# Refining a Nanobody Against 3-Isopropylmalate Dehydratase

The target is 3-isopropylmalate dehydratase from Priestia, an enzyme of leucine biosynthesis; the chain used here may be only one of its domains. The binder is a nanobody, a single antibody domain that recognizes its target mainly through three loops, CDR1 to CDR3. Both chains are numbered sequentially from their first residue, not by an antibody scheme.

Target sequence: MSGAISIISIIPYTYVERKIKRTQKVTIQHSKDMCLYTDNIQTENDCFHINSIFDISYKCVSKESGFLYLHTNQGMFAYTIHTDPAAFIAAYKDIKKKG

Starting nanobody: QVQLVESGGGLVQAGGSLRLSCAASGYTSSDYWFGWFRQAPGKEREGVAAMDDADGETLYADSVKGRFTISRDKGKNTVYLQMDSLKPEDTATYYCAAIPTEEPGGGYAHWGQGTQVTVSS

The predicted pose of the binder on its target:
């Protein structure tokens, strides 16, 4: 059936939740997906229209992790990633080039 | 907490230049991304330029590439936006913003009050 929304590219990111349980701080680490669609990027908590993003950049923090930055009209959003973002960034740039 | 104050806006003819300044205070020991944003009446705010203070990387919106330059003077705790070859469509209120580079999640920590740039034909 035509009309299904397709994920163009996907990259996992780490989200950290901090809770107080019995007067102790507990840190819980979650893995979530950042999904690129034709007209937006979707994360757990946010949806960014492609036109609201003016660039995406990446900085290594260690040999196994780094920050992926979405530079948006609402500001910069940072996501901890543990995989190579090159394919994701390239897919984004292809979409922005055609828009 | 970080406080940001923009200045340097004004009225300029098309083709002219302006340099905006963003005086910053209240920094923690973190490195920051600094950004310039603008909003024209009746339009949504848009990102213009960003700079990673840690290594000096700069990014620009396509509409301003080659015309605008973001820079920083750490000695004066000031971020600049040099705007050359100004066009009437650059008319907007310009805002400076900052967020720590190693703070995962989103949004903005800190914004200035804005400075008006008006480019006449």
């Amino acid at each position: 059936m035509s009309g299904a929304i397709s994920i163009i590219s996907i990259i996992p990111y780490t989200y950290v939740e901090r809770k107080i349980k019995r007067t102790q701080k507990v840190t819980i680490q979650h893995s979530k997906d950042m999904c690129l669609y034709t007209d937006n990027i979707q994360t757990e908590n946010d949806c960014f229209h492609i036109n609201s993003i003016f660039d995406i950049s990446y900085k290594c923090v260690s040999k196994e992790s780094g920050f992926l930055y979405l530079h948006t009209n609402q500001g910069m959003f940072a996501y901890t990633i543990h995989t190579d973002p090159a394919a994701f960034i390239a897919a984004y740039k292809d979409i922005k080039k055609k828009g | 907490q970080v406080q940001l104050v923009e200045s340097g806006g004004g009225l300029v003819q098309a083709g002219g230049s302006l340099r905006l300044s963003c005086a910053a205070s209240g920094y923690t020991s973190s490195d920051y991304w600094f950004g310039w944003f603008r909003q024209a009446p009746g339009k949504e705010r848009e990102g213009v330029a960003a700079m990673d203070d840690a290594d000096g990387e700069t990014l620009y919106a396509d509409s301003v590439k080659g015309r605008f330059t973001i820079s920083r003077d750490k000695g004066k705790n000031t971020v600049y936006l040099q705007m050359d070859s100004l066009k009437p469509e650059d008319t907007a209120t310009y805002y400076c913003a900052a967020i720590p580079t190693e703070e995962p999640g989103g949004g903005y920590a800190h914004w200035g009050q804005g400075t008006q740039v008006t480019v006449s034909s």

The site is a patch of strands with a neighboring loop. Phe54, Phe67, Tyr69, His71, Met76 and Phe77 give it a largely aromatic and greasy character, Asp55 and Lys59 add charge, and Asn73, Gln74 and Gly75 form the loop. In the starting model, the binder's Trp33 covered Tyr69, His71 and Met76, while its Asp52, Asp55 and Glu57 all paired with the target's Lys59.

The structures and the rankings alike are model predictions, so real binding could turn out differently in an experiment. Each mutant below was compared with the baseline, the best design up to that point.

## 1. Trp33 to Phe

Trp33 lies in CDR1, and in the baseline its broad ring system rested against the target's Tyr69, His71 and Met76. The mutation kept an aromatic ring but made it smaller. The mutant ranked far worse, and the baseline stayed as it was. The model could not place Phe33 reliably, so its contacts cannot be read. One plausible reason is that the smaller ring covered too little of this greasy patch.

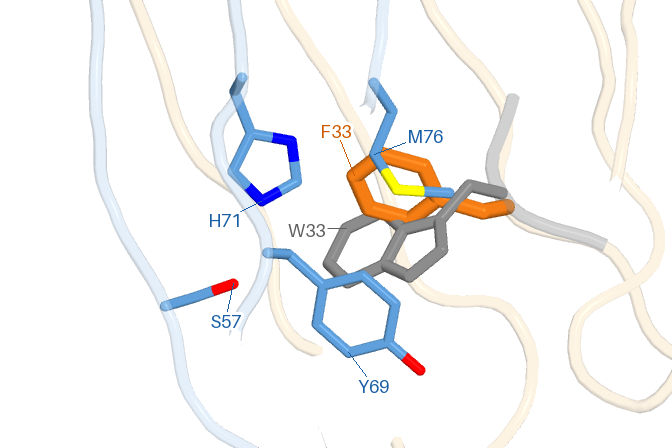
Trp33 to Phe, laid onto the earlier design's pose, near the target's Ser57, Tyr69, His71 and Met76; old side chain gray, new one orange, target residues blue. Only one of the repeated predictions is pictured each time, with dashes for its possible hydrogen bonds; the discussion ignores those that don't recur across predictions.

## 2. Trp33 to Phe with Gly107 to Glu

The same CDR1 mutation was now paired with one in CDR3, where Gly107 made only slight contact with the target's Met76 and Phe77. Glutamate brought bulk and a negative charge to that spot. The calculation strongly disfavored the pair, and the baseline was kept. Neither new residue had a dependable position. Because Phe33 had done just as badly alone, the result says little about Glu107.

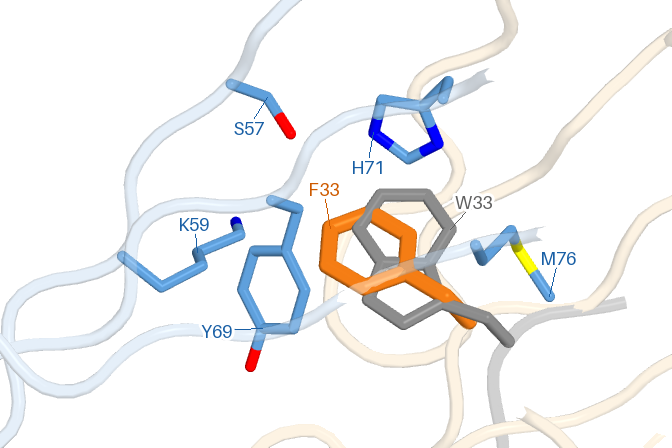
Trp33 to Phe, with the target's Ser57, Lys59, Tyr69, His71 and Met76.

## 3. Ala50 to Met with Leu59 to Ile

Both positions belong to CDR2. Ala50 lightly touched the target's Phe54 and His71, while Leu59 was packed against Asp55 and His71. The mutations lengthened the first side chain and changed the branching of the second. The modelled interaction became much weaker, so neither was carried forward. No trustworthy placement emerged for Met50 or Ile59. Crowding by the longer methionine is possible, but the two effects cannot be separated.

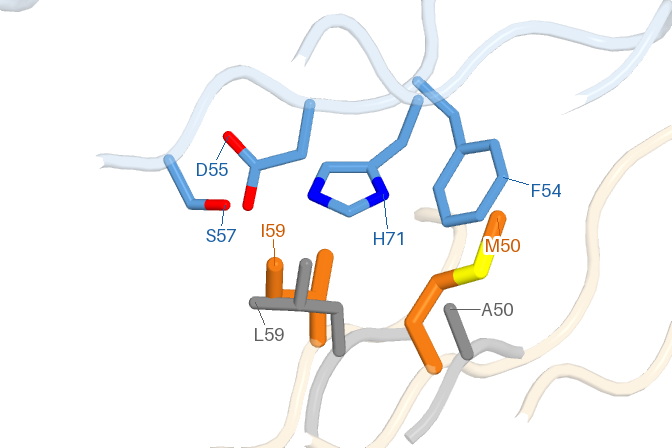
Ala50 to Met and Leu59 to Ile, with the target's Phe54, Asp55, Ser57 and His71.

## 4. Trp33 to Met

Here Trp33, still seated on Tyr69, His71 and Met76 of the target, was exchanged for a flexible, non-aromatic side chain. The mutation was expected to reduce affinity severely, and the baseline did not change. Once more the model gave no reliable pose. Methionine is greasy, as phenylalanine is, but both are smaller than tryptophan, which suggests that size matters at this position.

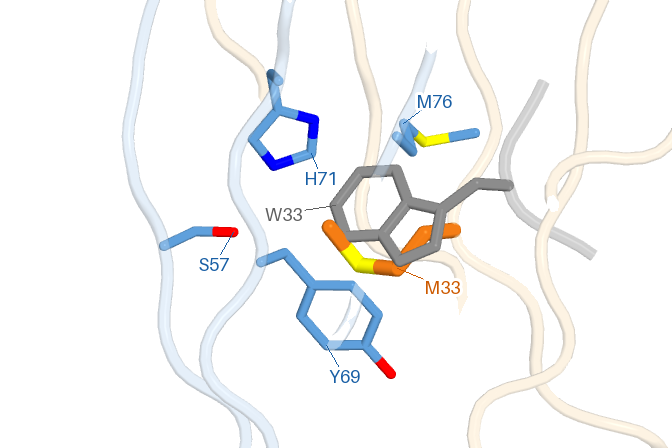
Trp33 to Met, with the target's Ser57, Tyr69, His71 and Met76.

## 5. Asp52 to Tyr with Ile99 to Ser

In CDR2, Asp52 formed a salt bridge with the target's Lys59; in CDR3, Ile99 lay against Met76. The mutations replaced a charge with an aromatic ring and a greasy side chain with a small polar one. This mutant ranked better and became the new baseline, with Tyr52 and Ser99 both carried forward. Tyr52 packed on Lys59, and Ser99 still rested on Met76, although Glu57 lost its packing on Lys59. Binder Asp55 and Glu57 could still supply negative charge to the lysine, so the acid at 52 may have been dispensable. The share of each mutation is unknown.

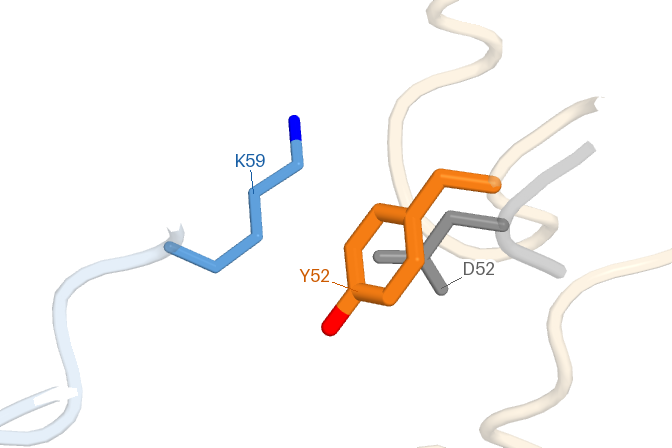
Asp52 to Tyr, with the target's Lys59.

## 6. Ser99 to Arg with Tyr108 to Phe

Both mutations fell in CDR3. Ser99 was packed on the target's Met76, which Tyr108 only grazed. Arginine offered length and positive charge, and phenylalanine removed a hydroxyl. The ranking hardly moved, and the baseline was retained. Arg99 stayed on Met76 and its side chain hydrogen-bonded to that residue's backbone, while Phe108 packed on Gly75 and Met76. The added contacts brought no predicted gain, and the contacts alone do not say why.

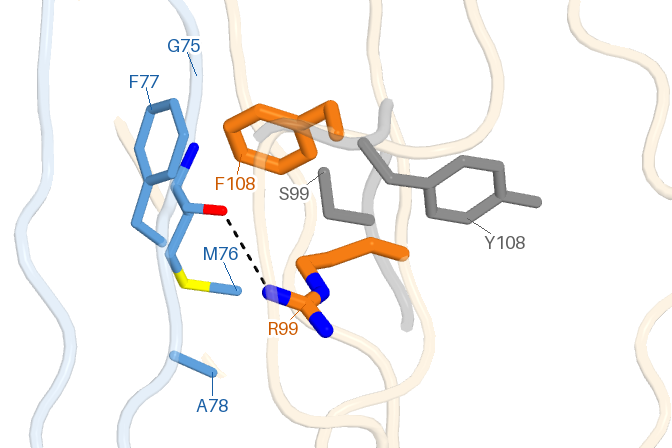
Ser99 to Arg and Tyr108 to Phe, with the target's Gly75, Met76, Phe77 and Ala78.

## 7. Thr101 to Ala

Thr101, in CDR3, packed on the target's Tyr69 and hydrogen-bonded to it through its own backbone. The mutation trimmed the side chain to a single methyl group. It was favored by the calculation, and Ala101 joined the baseline. The backbone hydrogen bond survived, as expected for a bond that does not use the side chain. The smaller residue may simply fit better beside Tyr69.

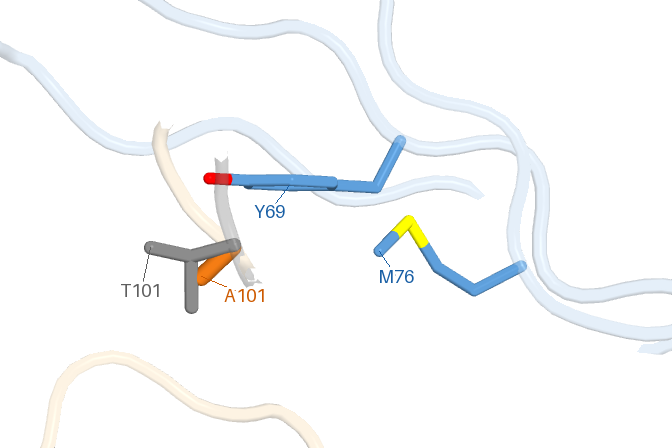
Thr101 to Ala, with the target's Tyr69 and Met76.

## 8. Pro100 to Arg

Pro100, next door in CDR3, made only marginal contact with the target's Met76. Its replacement was long, flexible and positively charged. The predicted interaction was essentially unchanged, so Pro100 stayed. Arg100 also did no more than graze Met76, and Trp33 lost its packing on Lys59. A side chain with so little contact probably has little influence here.

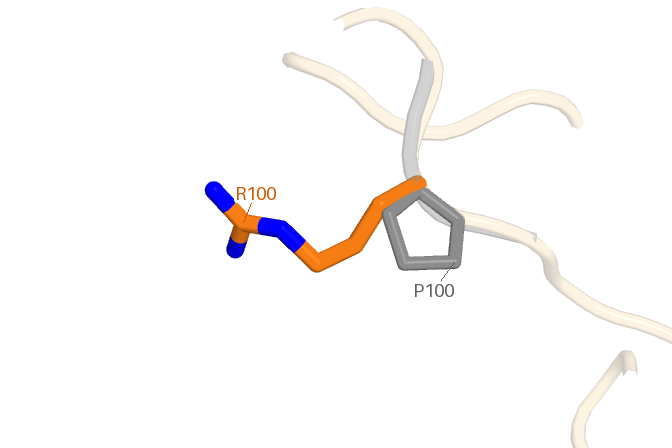
Pro100 to Arg, with no target residue close enough to be drawn.

## 9. Tyr52 to Asp with Leu59 to Ile

This mutant returned Asp to position 52, where Tyr52 was packed on the target's Lys59, and put isoleucine in place of Leu59, which lay on Asp55 and His71. It ranked worse, and the baseline kept Tyr52 and Leu59. Asp52 regained a salt bridge with Lys59, and Ile59 touched Phe54 as well as Asp55 and His71. However, binder Asp55 and Glu57 lost their salt bridges with Lys59, and Trp33 lost its packing there. One new charge pair may not have repaid those losses, though the two mutations cannot be judged separately.

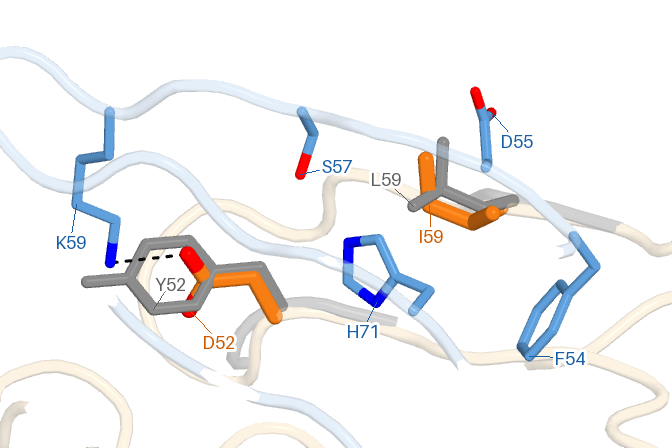
Tyr52 to Asp and Leu59 to Ile, with the target's Phe54, Asp55, Ser57, Lys59 and His71.

## 10. Glu57 to Asp

Glu57, in CDR2, held a salt bridge with the target's Lys59. Aspartate has the same charge on a shorter side chain. The calculation showed no meaningful difference, and Glu57 remained. Asp57 kept the salt bridge, so the negative charge probably matters more than the exact length.

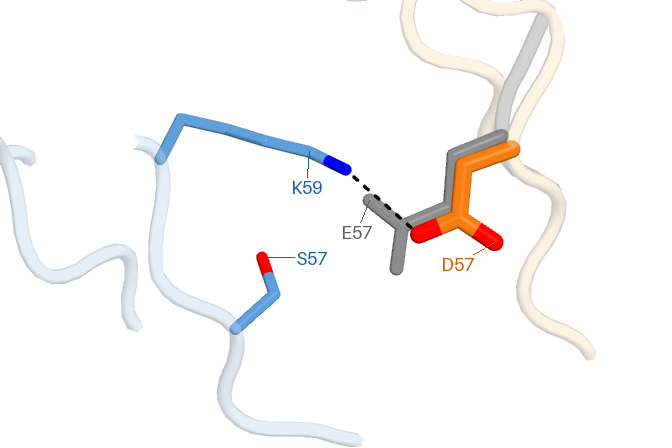
Glu57 to Asp, with the target's Ser57 and Lys59.

## 11. Gly106 to Lys

Gly106, in CDR3, brushed against Met76 and Phe77 of the target. Lysine added a long, charged side chain. Predicted affinity stayed about level, and the baseline was left alone. Lys106 packed on Phe77, yet this extra contact did not improve the ranking. The contacts do not explain why.

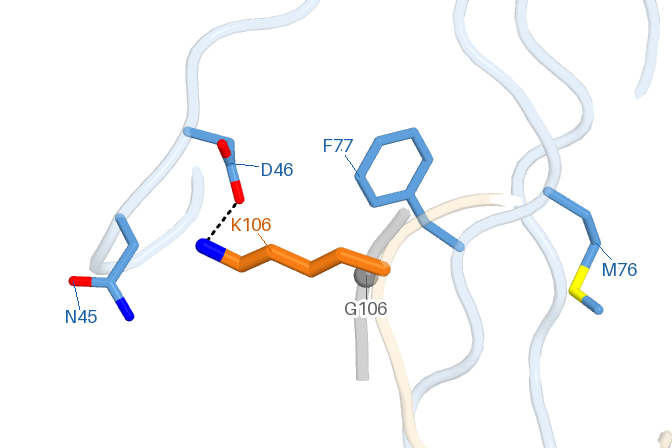
Gly106 to Lys, with the target's Asn45, Asp46, Met76 and Phe77.

## 12. Ala101 to Tyr with Gly107 to Tyr

Two small CDR3 residues were replaced by large aromatic ones. Ala101 hydrogen-bonded through its backbone to the target's Tyr69, and Gly107 skimmed Gln74, Gly75, Met76 and Phe77. The mutant ranked far worse and was not adopted. Neither tyrosine could be placed with confidence. Bulk where the loop had been slim is a likely problem, but the pair does not show which position suffered.

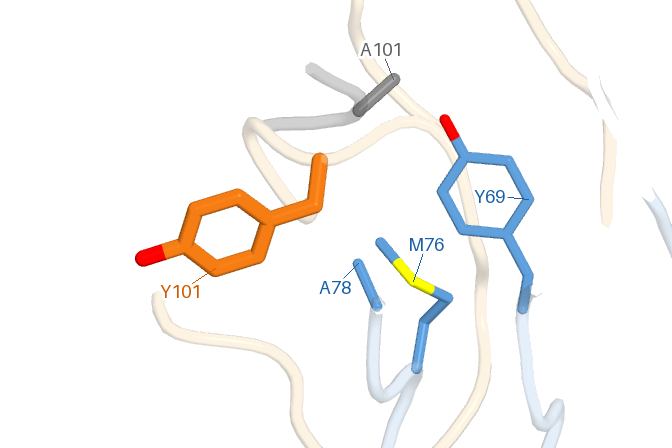
Ala101 to Tyr, laid onto the earlier design's pose, with the target's Tyr69, Met76 and Ala78.

## 13. Ala101 to Gln

Position 101 was changed alone this time, from alanine, with its backbone hydrogen bond to the target's Tyr69, to the longer, polar glutamine. The modelled interaction grew weaker, and Ala101 was kept. The backbone bond persisted and Gln101 packed on Phe67, but Pro104 lost its own packing on that residue. The larger side chain may have displaced the proline.

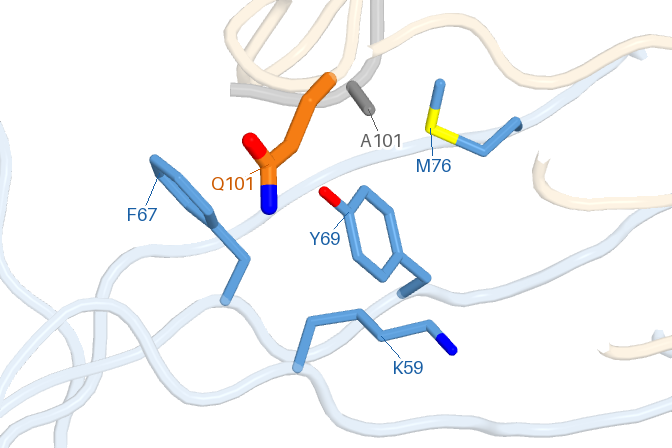
Ala101 to Gln, with the target's Lys59, Phe67, Tyr69 and Met76.

## 14. Leu59 to Met with Gly107 to Lys

Leu59 was packed on the target's Asp55 and His71, and Gly107 lightly touched Gln74, Gly75, Met76 and Phe77. Their replacements were both longer and more flexible. The pair was expected to reduce affinity, so the baseline stood. Met59 reached Ser57 in addition to Asp55 and His71, and Lys107 gained a backbone-to-backbone hydrogen bond with Met76. Against this, Pro104 came off Phe67, and Gly105 lost its backbone pairing with Ala78. Those losses may account for the result, but not for which mutation caused it.

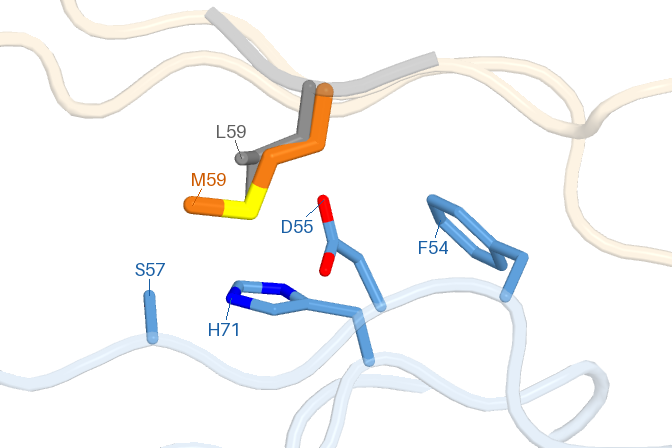
Leu59 to Met, with the target's Phe54, Asp55, Ser57 and His71.

## 15. Tyr108 to Ala

By this stage Tyr108, in CDR3, had no lasting contact with the target. Alanine removed nearly all of its side chain. The ranking was about the same, and Tyr108 remained in the baseline. Ala108 did little more than brush Gln74. With so little contact to lose, a small effect is unsurprising.

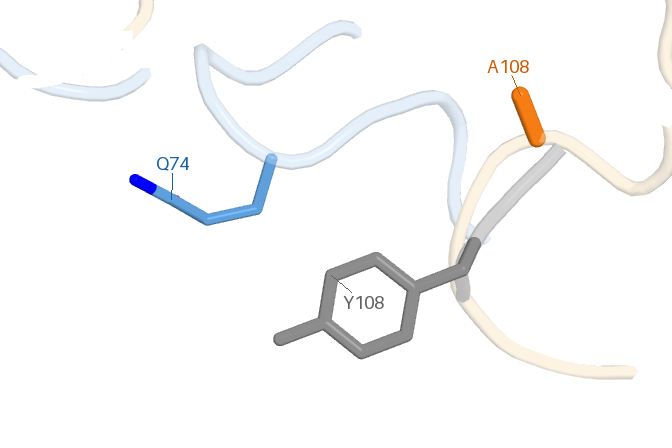
Tyr108 to Ala, with the target's Gln74.

## 16. Tyr52 to Asp with Glu103 to Gln

Aspartate was again placed at 52, where Tyr52 packed on the target's Lys59. In CDR3, Glu103, which slightly touched Phe67 and Ala78, gave up its charge to become glutamine. The calculation disfavored this mutant by a wide margin, and it was set aside. Asp52 formed its salt bridge with Lys59, Gln103 touched the same residues as before, and Trp33 lost its packing on Lys59. Losing Glu103's negative charge near a positively charged lysine might have hurt, but the contacts do not settle the matter.

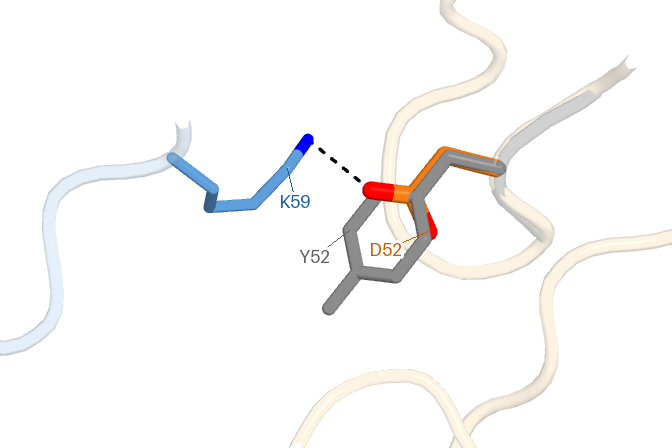
Tyr52 to Asp, with the target's Lys59.

## 17. Tyr108 to Arg

Tyr108, still without a steady partner on the target, was replaced by a long, positively charged residue. The mutant ranked better, and Arg108 entered the baseline. Yet Arg108 made no steady contact either, and Trp33 lost its packing on Met76. The contacts offer no explanation for this predicted gain.

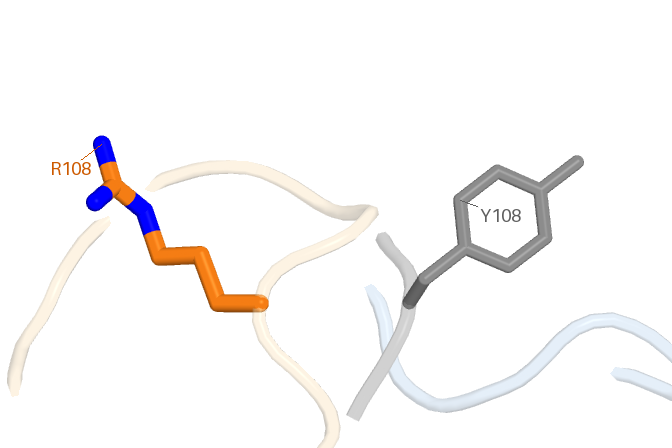
Tyr108 to Arg, with the old binder laid onto the new pose and no target residue close enough to be drawn.

## 18. Tyr52 to Ser

Tyr52, packed on the target's Lys59, was cut back to a small polar residue, with nothing else altered. The mutant ranked worse, and Tyr52 was retained. Ser52 had no steady contact. Trp33 moved off Ser57 and Lys59 and onto Met76, and binder Asp55 lost its salt bridge with Lys59, although Glu102 gained one. Serine is probably too small to replace the ring's cover over the lysine.

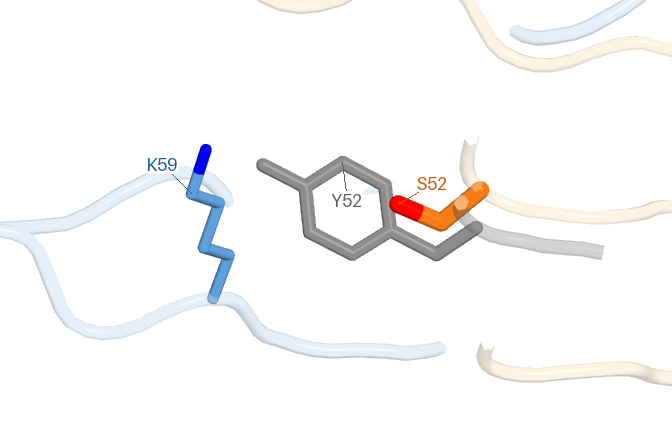
Tyr52 to Ser, with the target's Lys59.

## The resulting design

The best design overall was the baseline that carried Tyr52, Ser99, Ala101 and Arg108. It ranked far better than the starting nanobody, and its interface was modelled with confidence.

Final nanobody: QVQLVESGGGLVQAGGSLRLSCAASGYTSSDYWFGWFRQAPGKEREGVAAMYDADGETLYADSVKGRFTISRDKGKNTVYLQMDSLKPEDTATYYCAASPAEEPGGGRAHWGQGTQVTVSS

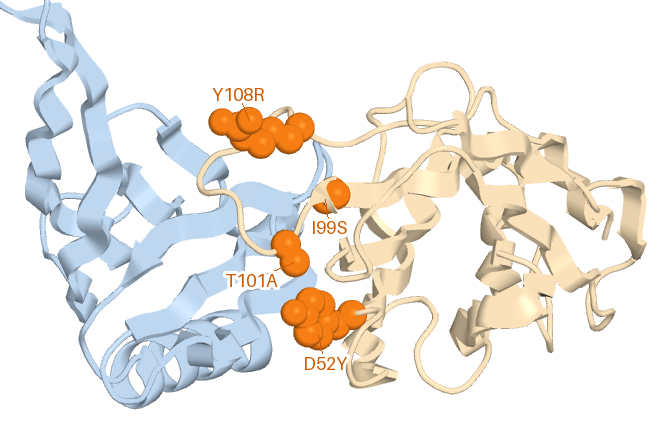
The whole final complex, with the target pale blue, the binder pale orange and the side chains that differ from the start shown as orange spheres.

## What this target wants from a binder

The predictions favor a large aromatic residue at position 33, where tryptophan covers Ser57, Lys59, Tyr69 and His71 of the target in the final model. Phenylalanine and methionine both ranked far worse there.

The target's Lys59 calls for a mixture of ring and charge. Tyrosine at 52 outranked serine in a direct comparison; aspartate also lost to it, but only alongside other mutations. Acids at 55 and 57 supply the charge, and at 57 either glutamate or aspartate served.

Position 101 favors a small side chain. Alanine outranked both threonine and glutamine while the backbone bond to Tyr69 persisted, and tyrosine fared very badly in a paired mutant. Nearby, Pro104 on Phe67 and Gly105 paired with Ala78 are contacts worth protecting.

Leucine at 59 looks sound against Asp55 and His71, but isoleucine and methionine were tried only in combination. Similar doubt covers glycine at 107, whose replacements always had a partner mutation. Serine at 99 is acceptable, though its own contribution is unproven. Positions 100 and 106 tolerated a positive charge without gain, while arginine at 108 helped for reasons the contacts do not reveal.

What the predictions advise against is shrinking the tryptophan, adding bulk at 101, or giving up the ring at 52. They also caution that an extra contact is not, by itself, a better interface.